Side-chain replacements in a minibinder against an MqsR family toxin

The target is a bacterial MqsR family toxin from a type II toxin-antitoxin system.

Target sequence: MGATYDLGLIKSLVAQNRYLITKSAMQTALEIGFDDVDIIECIVEELAESHFYKTMPAIMAKAVGLWQDVYRIYFRSQHVYLKLQINAQTKAVIISFKEDTSLH

Starting binder sequence: SPKMSNKELAKEFEKFKKEMQKNYPADFEVFRAYFETIIKSLKEGKSLKYVMMLLEGLLENMKGQPYLPKEVKDKLKEFMKAVKASM

The predicted pose of the binder on its target:
């Protein structure tokens, strides 16, 4: 089972400056040495379908129609946990960009 | 502890939605589906028990955003108290 949101579309939206970075994603990225330019480069240039980990339902996902895709990628010597969605305004939303502390 | 109608609750929640959209637009977009569904449910006359379940889901989802300001979660909790008082 693949991602809920087409990665090619996510990359296109980000490249067209049609994205939003949450306060949490920005802050946790900074904590591991990445600014917004780095986040964008990671998504546009490096992220691939092979990095797809899972789709996470939001709590009450069926009632609200909200699903979020998780990617895991080794980017510039960091293990990164990345969570994405496309919103109703057709913008990519970078929900999480943080150190991947998973036990895999 | 005033009791509010579903329509009054919807108007109050619309104010919260607009405030969040203005002040925290990226964070708002994570939760837009919750905001829209809660307002729709209130306007359609769904039970306040069902609306409370959606609000609890929203609050729990907001806890997954550690840098979302505390004031946002506090305002949501205040609205949830108003819903409880109206049940």
């Amino acid at each position: 089972m693949g991602a809920t949101y087409d990665l090619g579309l996510i990359k296109s939206l980000v490249a067209q400056n049609r994205y939003l970075i949450t306060k949490s994603a920005m802050q946790t990225a900074l904590e591991i040495g990445f600014d917004d330019v780095d986040i964008i480069e990671c998504i546009v240039e490096e992220l691939a379908e092979s990095h797809f980990y899972k789709t996470m339902p939001a709590i009450m996902a069926k009632a609200v129609g909200l699903w979020q895709d998780v990617y895991r990628i080794y980017f510039r010597s960091q293990h990164v946990y990345l969570k994405l969605q496309i919103n109703a305004q057709t913008k990519a939303v970078i929900i999480s960009f943080k150190e991947d502390t998973s036990l895999h | 502890s005033p009791k509010m109608s579903n329509k009054e609750l919807a108007k109050e929640f619309e104010k919260f939605k607009k405030e969040m959209q203005k002040n925290y637009p990226a964070d708002f977009e994570v939760f837009r589906a919750y905001f829209e569904t809660i307002i729709k449910s209130l306007k359609e006359g769904k039970s306040l028990k069902y609306v409370m379940m959606l609000l609890e889901g929203l609050l729990e989802n907001m806890k997954g955003q550690p840098y979302l300001p505390k004031e946002v979660k506090d305002k949501l909790k205040e609205f949830m108290k108003a819903v409880k008082a109206s049940m």

All structures and changes in binding described here are computed predictions rather than measurements.

1. With the starting binder as the parent sequence, is binding impaired by Q65->S? Result: Yes, severely, according to the prediction. From a binder loop, Q65 rests against target S24 and hydrogen-bonds to target T22 and the backbone of I95. The mutant cannot be placed reliably on the target. Serine is also polar, but is probably too short to reach the same partners.

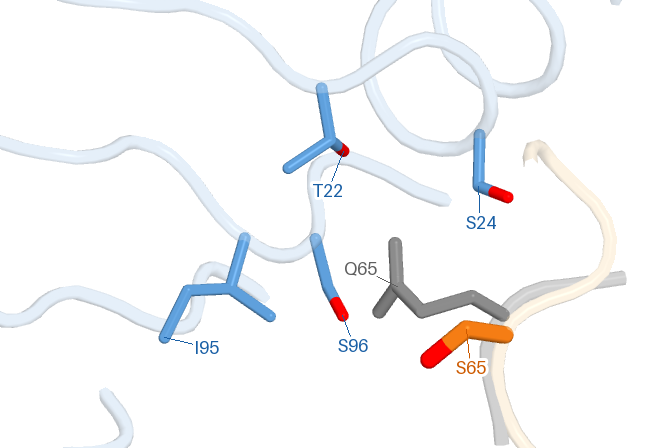
Q65->S laid onto the parent's pose, with the old side chain in gray, the new one in orange, and target T22, S24, I95 and S96 in blue. Only one of the repeated predictions is pictured each time, with dashes for its possible hydrogen bonds; only those that persist from model to model count as bonds in the text.

2. Does the E29->M mutant show enhanced affinity over the parent sequence? Result: No, predicted affinity is greatly diminished. E29, in binder helix 2, lies against target L20, hydrogen-bonds to target N87 and makes a backbone hydrogen bond with target Q85. Methionine could plausibly cover the leucine but is a poor partner for an asparagine, which may be why no dependable complex emerges.

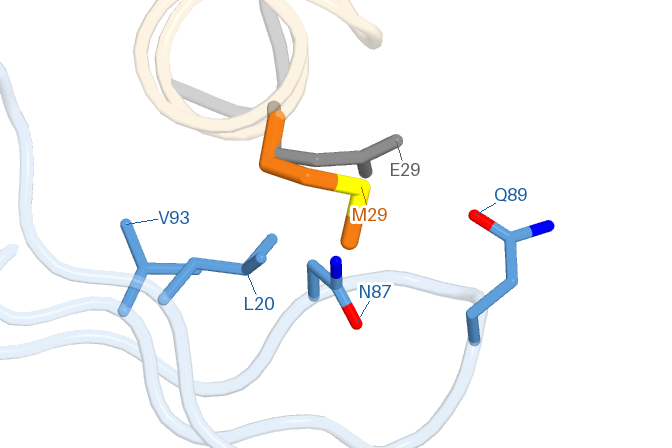
E29->M laid onto the parent's pose, near target L20, N87, Q89 and V93.

3. Which label fits E29->L/N61->L/P66->R: beneficial, detrimental or neutral? Result: Detrimental, by a wide predicted margin. In the parent sequence, N61 of helix 3 only grazes target A58 and I59, while loop residue P66 leans on target S24. The mutant's placement is uncertain. Leucine at 29 cannot hydrogen-bond through its side chain, which makes it a suspect, but the three effects cannot be separated here.

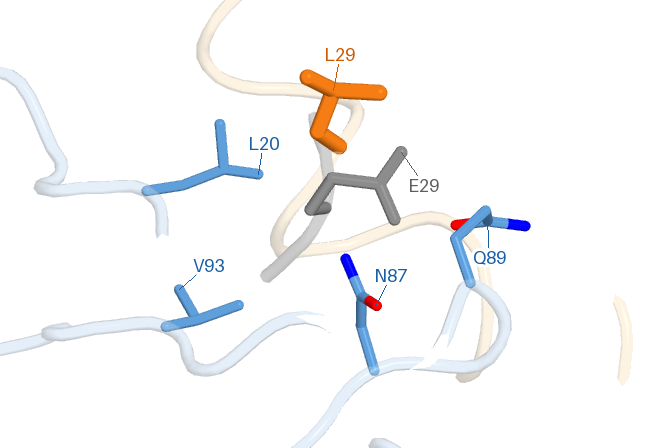
E29->L with target L20, N87, Q89 and V93.

4. Weaker or stronger: the binder with A33->N/Y34->W/L54->F? Result: Much weaker in the prediction. In binder helix 2, A33 meets target V64, and Y34 fits against target A58, V64 and L66 while hydrogen-bonding to the backbone of I59. L54, in helix 3, touches target M60. No convincing binding mode remains. All three replacements add bulk, and asparagine adds polarity, so any of them might disturb this largely nonpolar patch.

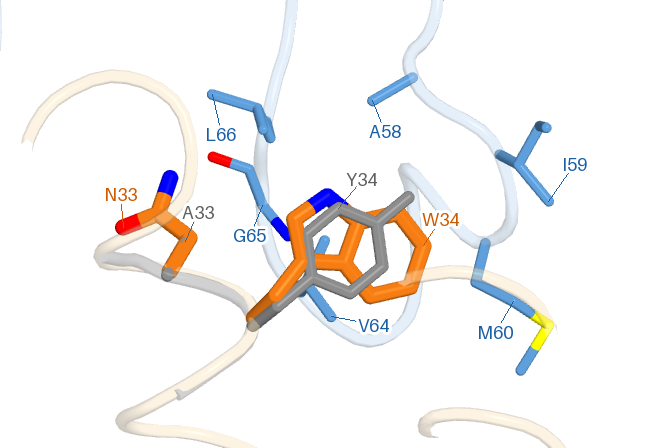
Y34->W and A33->N laid onto the parent's pose, with target A58, I59, M60, V64 and L66.

5. Is the binder worse after P66->R than the parent sequence is? Result: No, it is predicted to bind about the same. Proline's packing against target S24 gives way to a backbone hydrogen bond with that same residue. The replacement is not kept, but its harmlessness suggests that the trouble in mutant 3 lies at position 29 or 61.

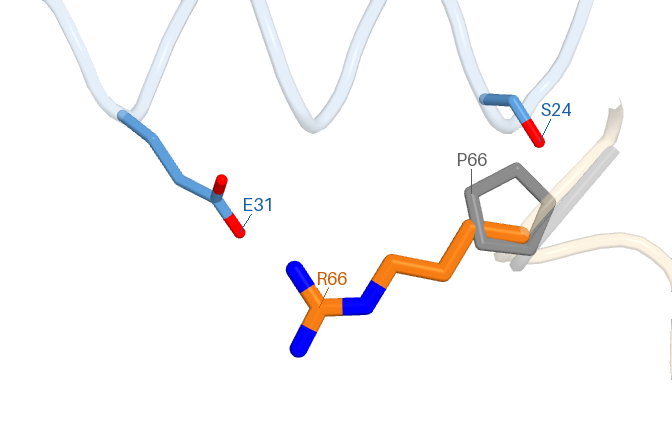
P66->R with target S24 and E31.

6. In terms of binding, is the L68->F mutant an improvement or a regression? Result: A large predicted regression. Binder L68 merely brushes target S24, so its contacts do not explain why the mutant finds no reliable position. Perhaps the larger ring distorts the loop that presents binder Q65 and Y67.

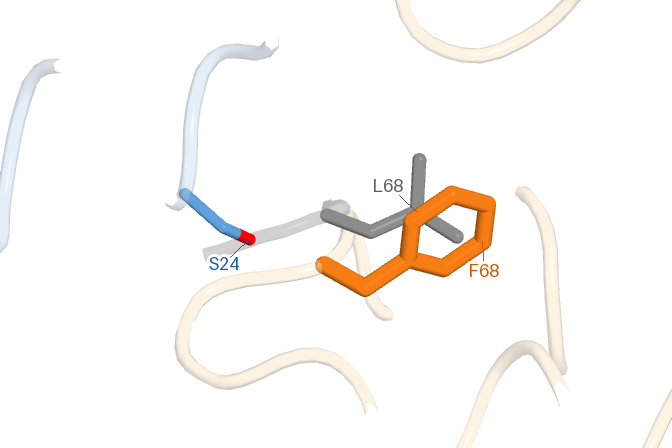
L68->F beside target S24.

7. Is binding impaired by T37->V? Result: Not at all; predicted binding is enhanced. This helix 2 position sits against target V64 both before and after. Valine has nearly the shape of threonine, with a methyl in place of the hydroxyl, which probably suits a nonpolar neighbour better. This mutant becomes the parent sequence.

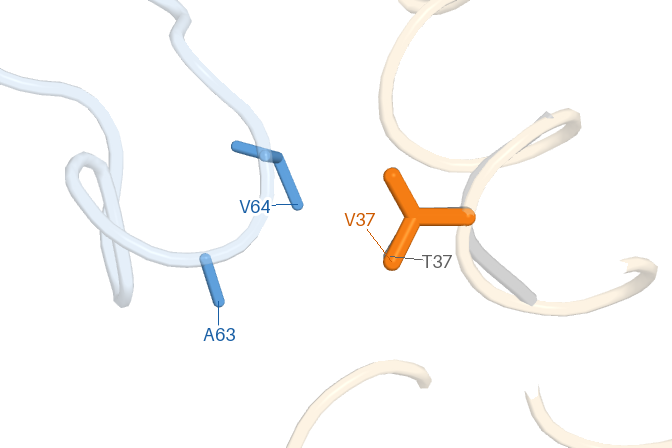
T37->V with target A63 and V64.

8. Does the D27->T mutant show enhanced affinity over the parent sequence? Result: No, computed affinity is sharply diminished. D27, in binder helix 2, nestles against target T22 and hydrogen-bonds to the backbone of K23. With threonine, the model settles on no trustworthy arrangement. A carboxylate is a good acceptor for a backbone NH, and a neutral, branched side chain may be unable to reproduce that geometry.

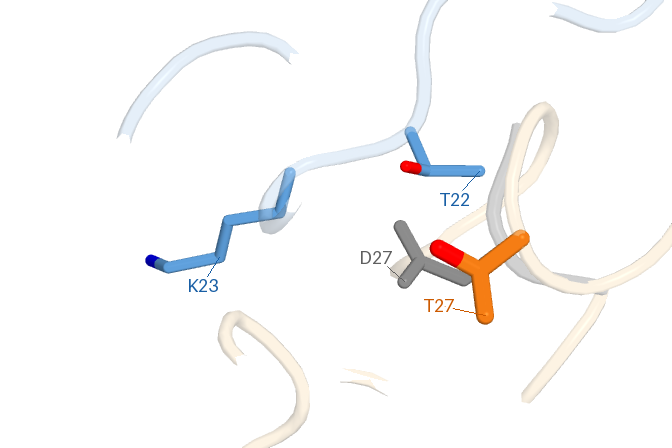
D27->T laid onto the parent's pose, beside target T22 and K23.

9. Should E29->V/V30->L/Y67->Q be called beneficial, detrimental or neutral? Result: Strongly detrimental, as modelled. Besides altering E29, this mutant enlarges its helix 2 neighbour V30, which contacts target I95. It also removes the loop ring of Y67, which lies along target K23, S24, Q27, T28 and E31. Lost hydrogen bonding, crowding or lost aromatic surface could each contribute, and the mutant complex is too uncertain to tell them apart.

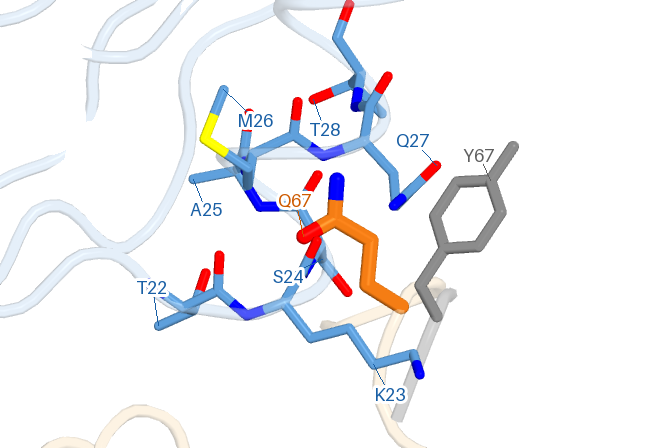
Y67->Q laid onto the parent's pose, along target T22 through T28.

10. Weaker or stronger: the binder with F13->M/K49->D/N61->D? Result: Much stronger in the prediction. Binder positions 13, in helix 1, and 49, in helix 3, have no lasting target contact before or after. Where N61 only skims the target, D61 presses against target A58 and I59 and hydrogen-bonds to the backbone of I59, while binder Y34 gives up its own bond there. Binder Y24 and D27 gain packing against target K23 as Y67 loses it. Aspartate at 61 is the most visible candidate for the gain, though it is never tested alone. All three replacements enter the parent sequence.

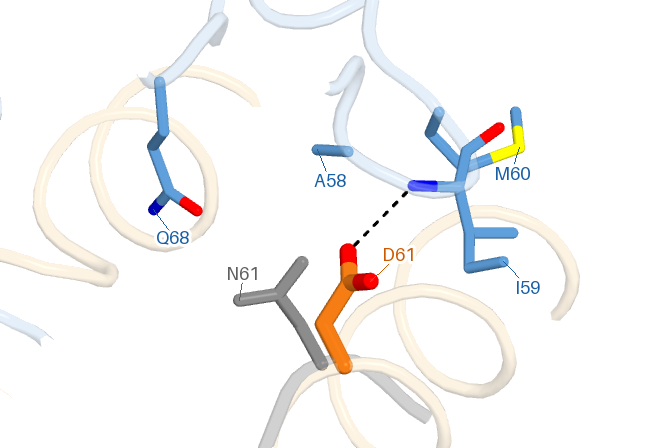
N61->D with target A58, I59, M60 and Q68.

11. Does M20->F/V37->T/G57->A make a worse binder than the parent sequence? Result: No, it is expected to bind about the same. Position 20, in helix 1, stays off the interface, and T37 still meets target V64. A57, in helix 3, gains firmer contact with target I59 and M60, while binder Y34 loses its packing against M60 and its hydrogen bond to that residue's backbone. Gains and losses may cancel. The parent sequence stands.

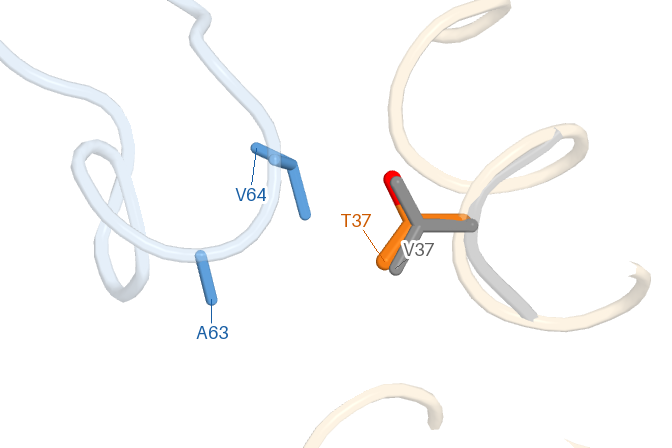
V37->T with target A63 and V64.

12. Is the K46->A mutant an improvement or a regression in binding? Result: Neither; it is predicted to perform on par. Neither lysine nor alanine at this binder loop position engages the target consistently, so the charge appears dispensable. The replacement is not carried forward.

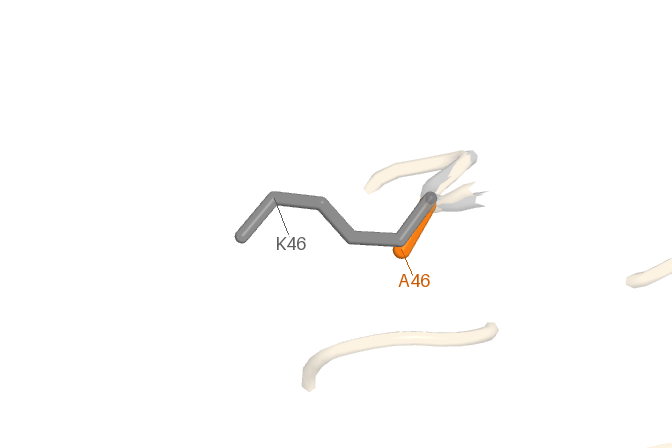
K46->A, with no target residue close enough to be drawn.

13. Is binding impaired by Q65->I? Result: Yes, predicted binding is badly impaired. Isoleucine scarcely reaches target S24, and the hydrogen bonds to target T22 and I95 disappear. Binder D27 also loses its hold on target T22 and K23, and new contacts from binder A26 to T22 and binder P66 to S24 do not compensate. Taken with the serine mutant, this suggests that position 65 needs both reach and a polar tip.

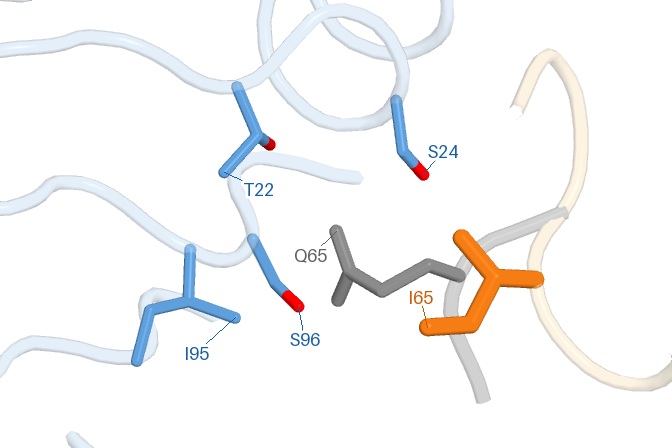
Q65->I with target T22, S24, I95 and S96.

14. Does the L54->R/Q65->E/Y67->Q mutant show enhanced affinity over the parent sequence? Result: No, modelled affinity is far lower, and no clear binding mode is found. Arginine brings charge to the position facing target M60, glutamate keeps the length of glutamine but cannot donate a side-chain hydrogen bond, and position 67 loses its ring. Each is a plausible cause, and none is isolated.

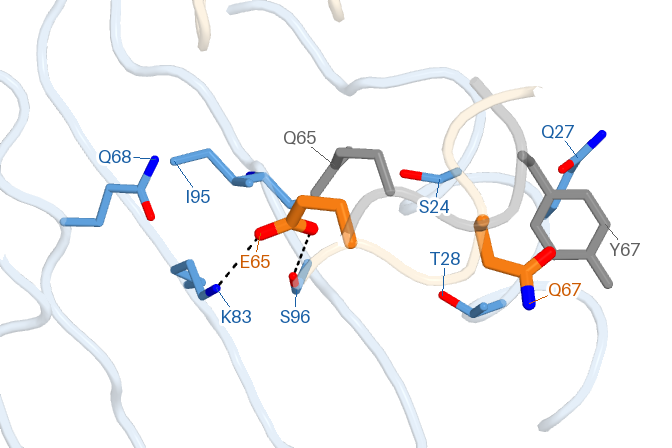
Y67->Q and Q65->E with target residues including S24, Q27, T28, I95 and S96.

15. Which label suits E29->Q: beneficial, detrimental or neutral? Result: Detrimental, with a large predicted loss. Glutamine still touches target L20 and hydrogen-bonds to N87, but the packing against N87 and the backbone hydrogen bond with target Q85 are gone. Binder Y24 also loses packing against target K23, as does binder D27 against T22 and K23. Since so similar a shape fares poorly, like every other uncharged residue tried here, the carboxylate itself seems to matter.

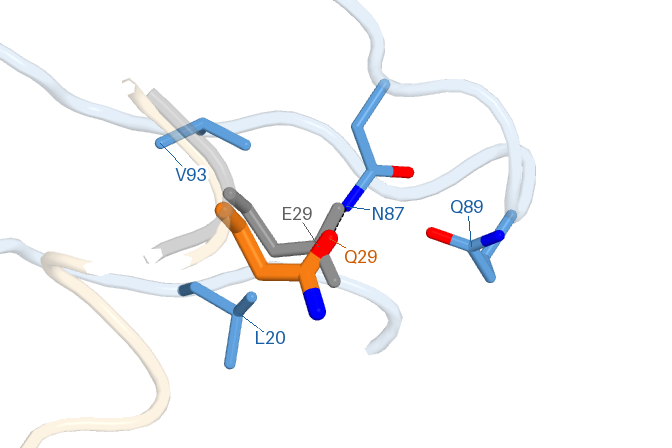
E29->Q with target L20, N87, Q89 and V93.

16. Weaker or stronger: the binder with K7->E/V37->T/Y67->F? Result: Neither, by prediction. Position 7, in helix 1, has no persistent target contact, and T37 stays against target V64. F67 no longer contacts target E31, but keeps the backbone hydrogen bond with S24 and lies along S24, Q27 and T28, suggesting that the ring matters more than the hydroxyl. Threonine again returns to 37 without a net cost, so the advantage of valine may depend on the surrounding sequence or be offset here. None of these replacements is kept.

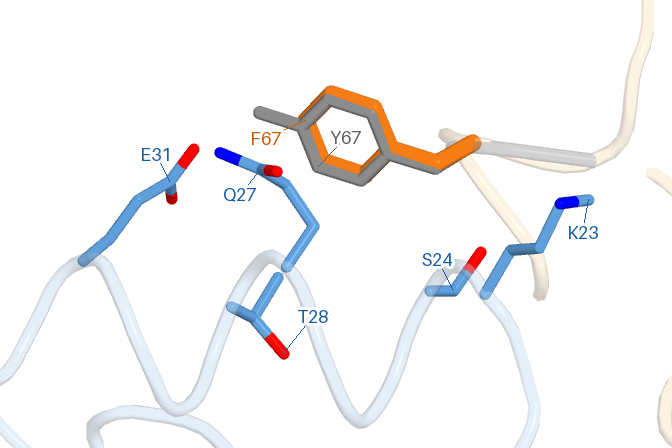
Y67->F with target K23, S24, Q27, T28 and E31.

The best design overall is mutant 10, which carries F13->M/T37->V/K49->D/N61->D relative to the start. It is predicted to bind far better than the starting binder, and its interface is modelled with confidence.

Final binder sequence: SPKMSNKELAKEMEKFKKEMQKNYPADFEVFRAYFEVIIKSLKEGKSLDYVMMLLEGLLEDMKGQPYLPKEVKDKLKEFMKAVKASM

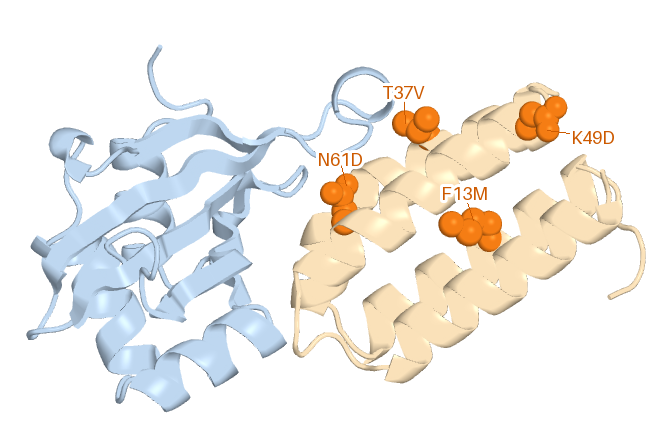
The whole final complex, with the target in pale blue, the binder in pale orange and the side chains that differ from the start as orange spheres.

What, then, does this target want from a binder? The predictions favor specific polar side chains at three positions: aspartate at 27 for the backbone of target K23, glutamate at 29 beside target L20, Q85 and N87, and glutamine at 65 to bridge target T22 and the backbone of I95. They also appear to favor an aromatic ring at 67, tyrosine or phenylalanine, along the target helix bearing S24, Q27 and T28.

Around target A58, I59, M60 and V64, the favored design offers close, mostly nonpolar packing from binder A33, Y34, V37, M53 and L54, together with D61 bonding to the target backbone. Among these, only valine at 37 is tested by a single replacement. Binder positions 46 and 66 tolerate the replacements tried. The predictions argue against removing the acid at 27 or 29, shortening Q65 or making it nonpolar, and putting phenylalanine at 68. On the weaker evidence of combined replacements, they also discourage giving up the ring at 67 or adding bulk at 33, 34 and 54 together.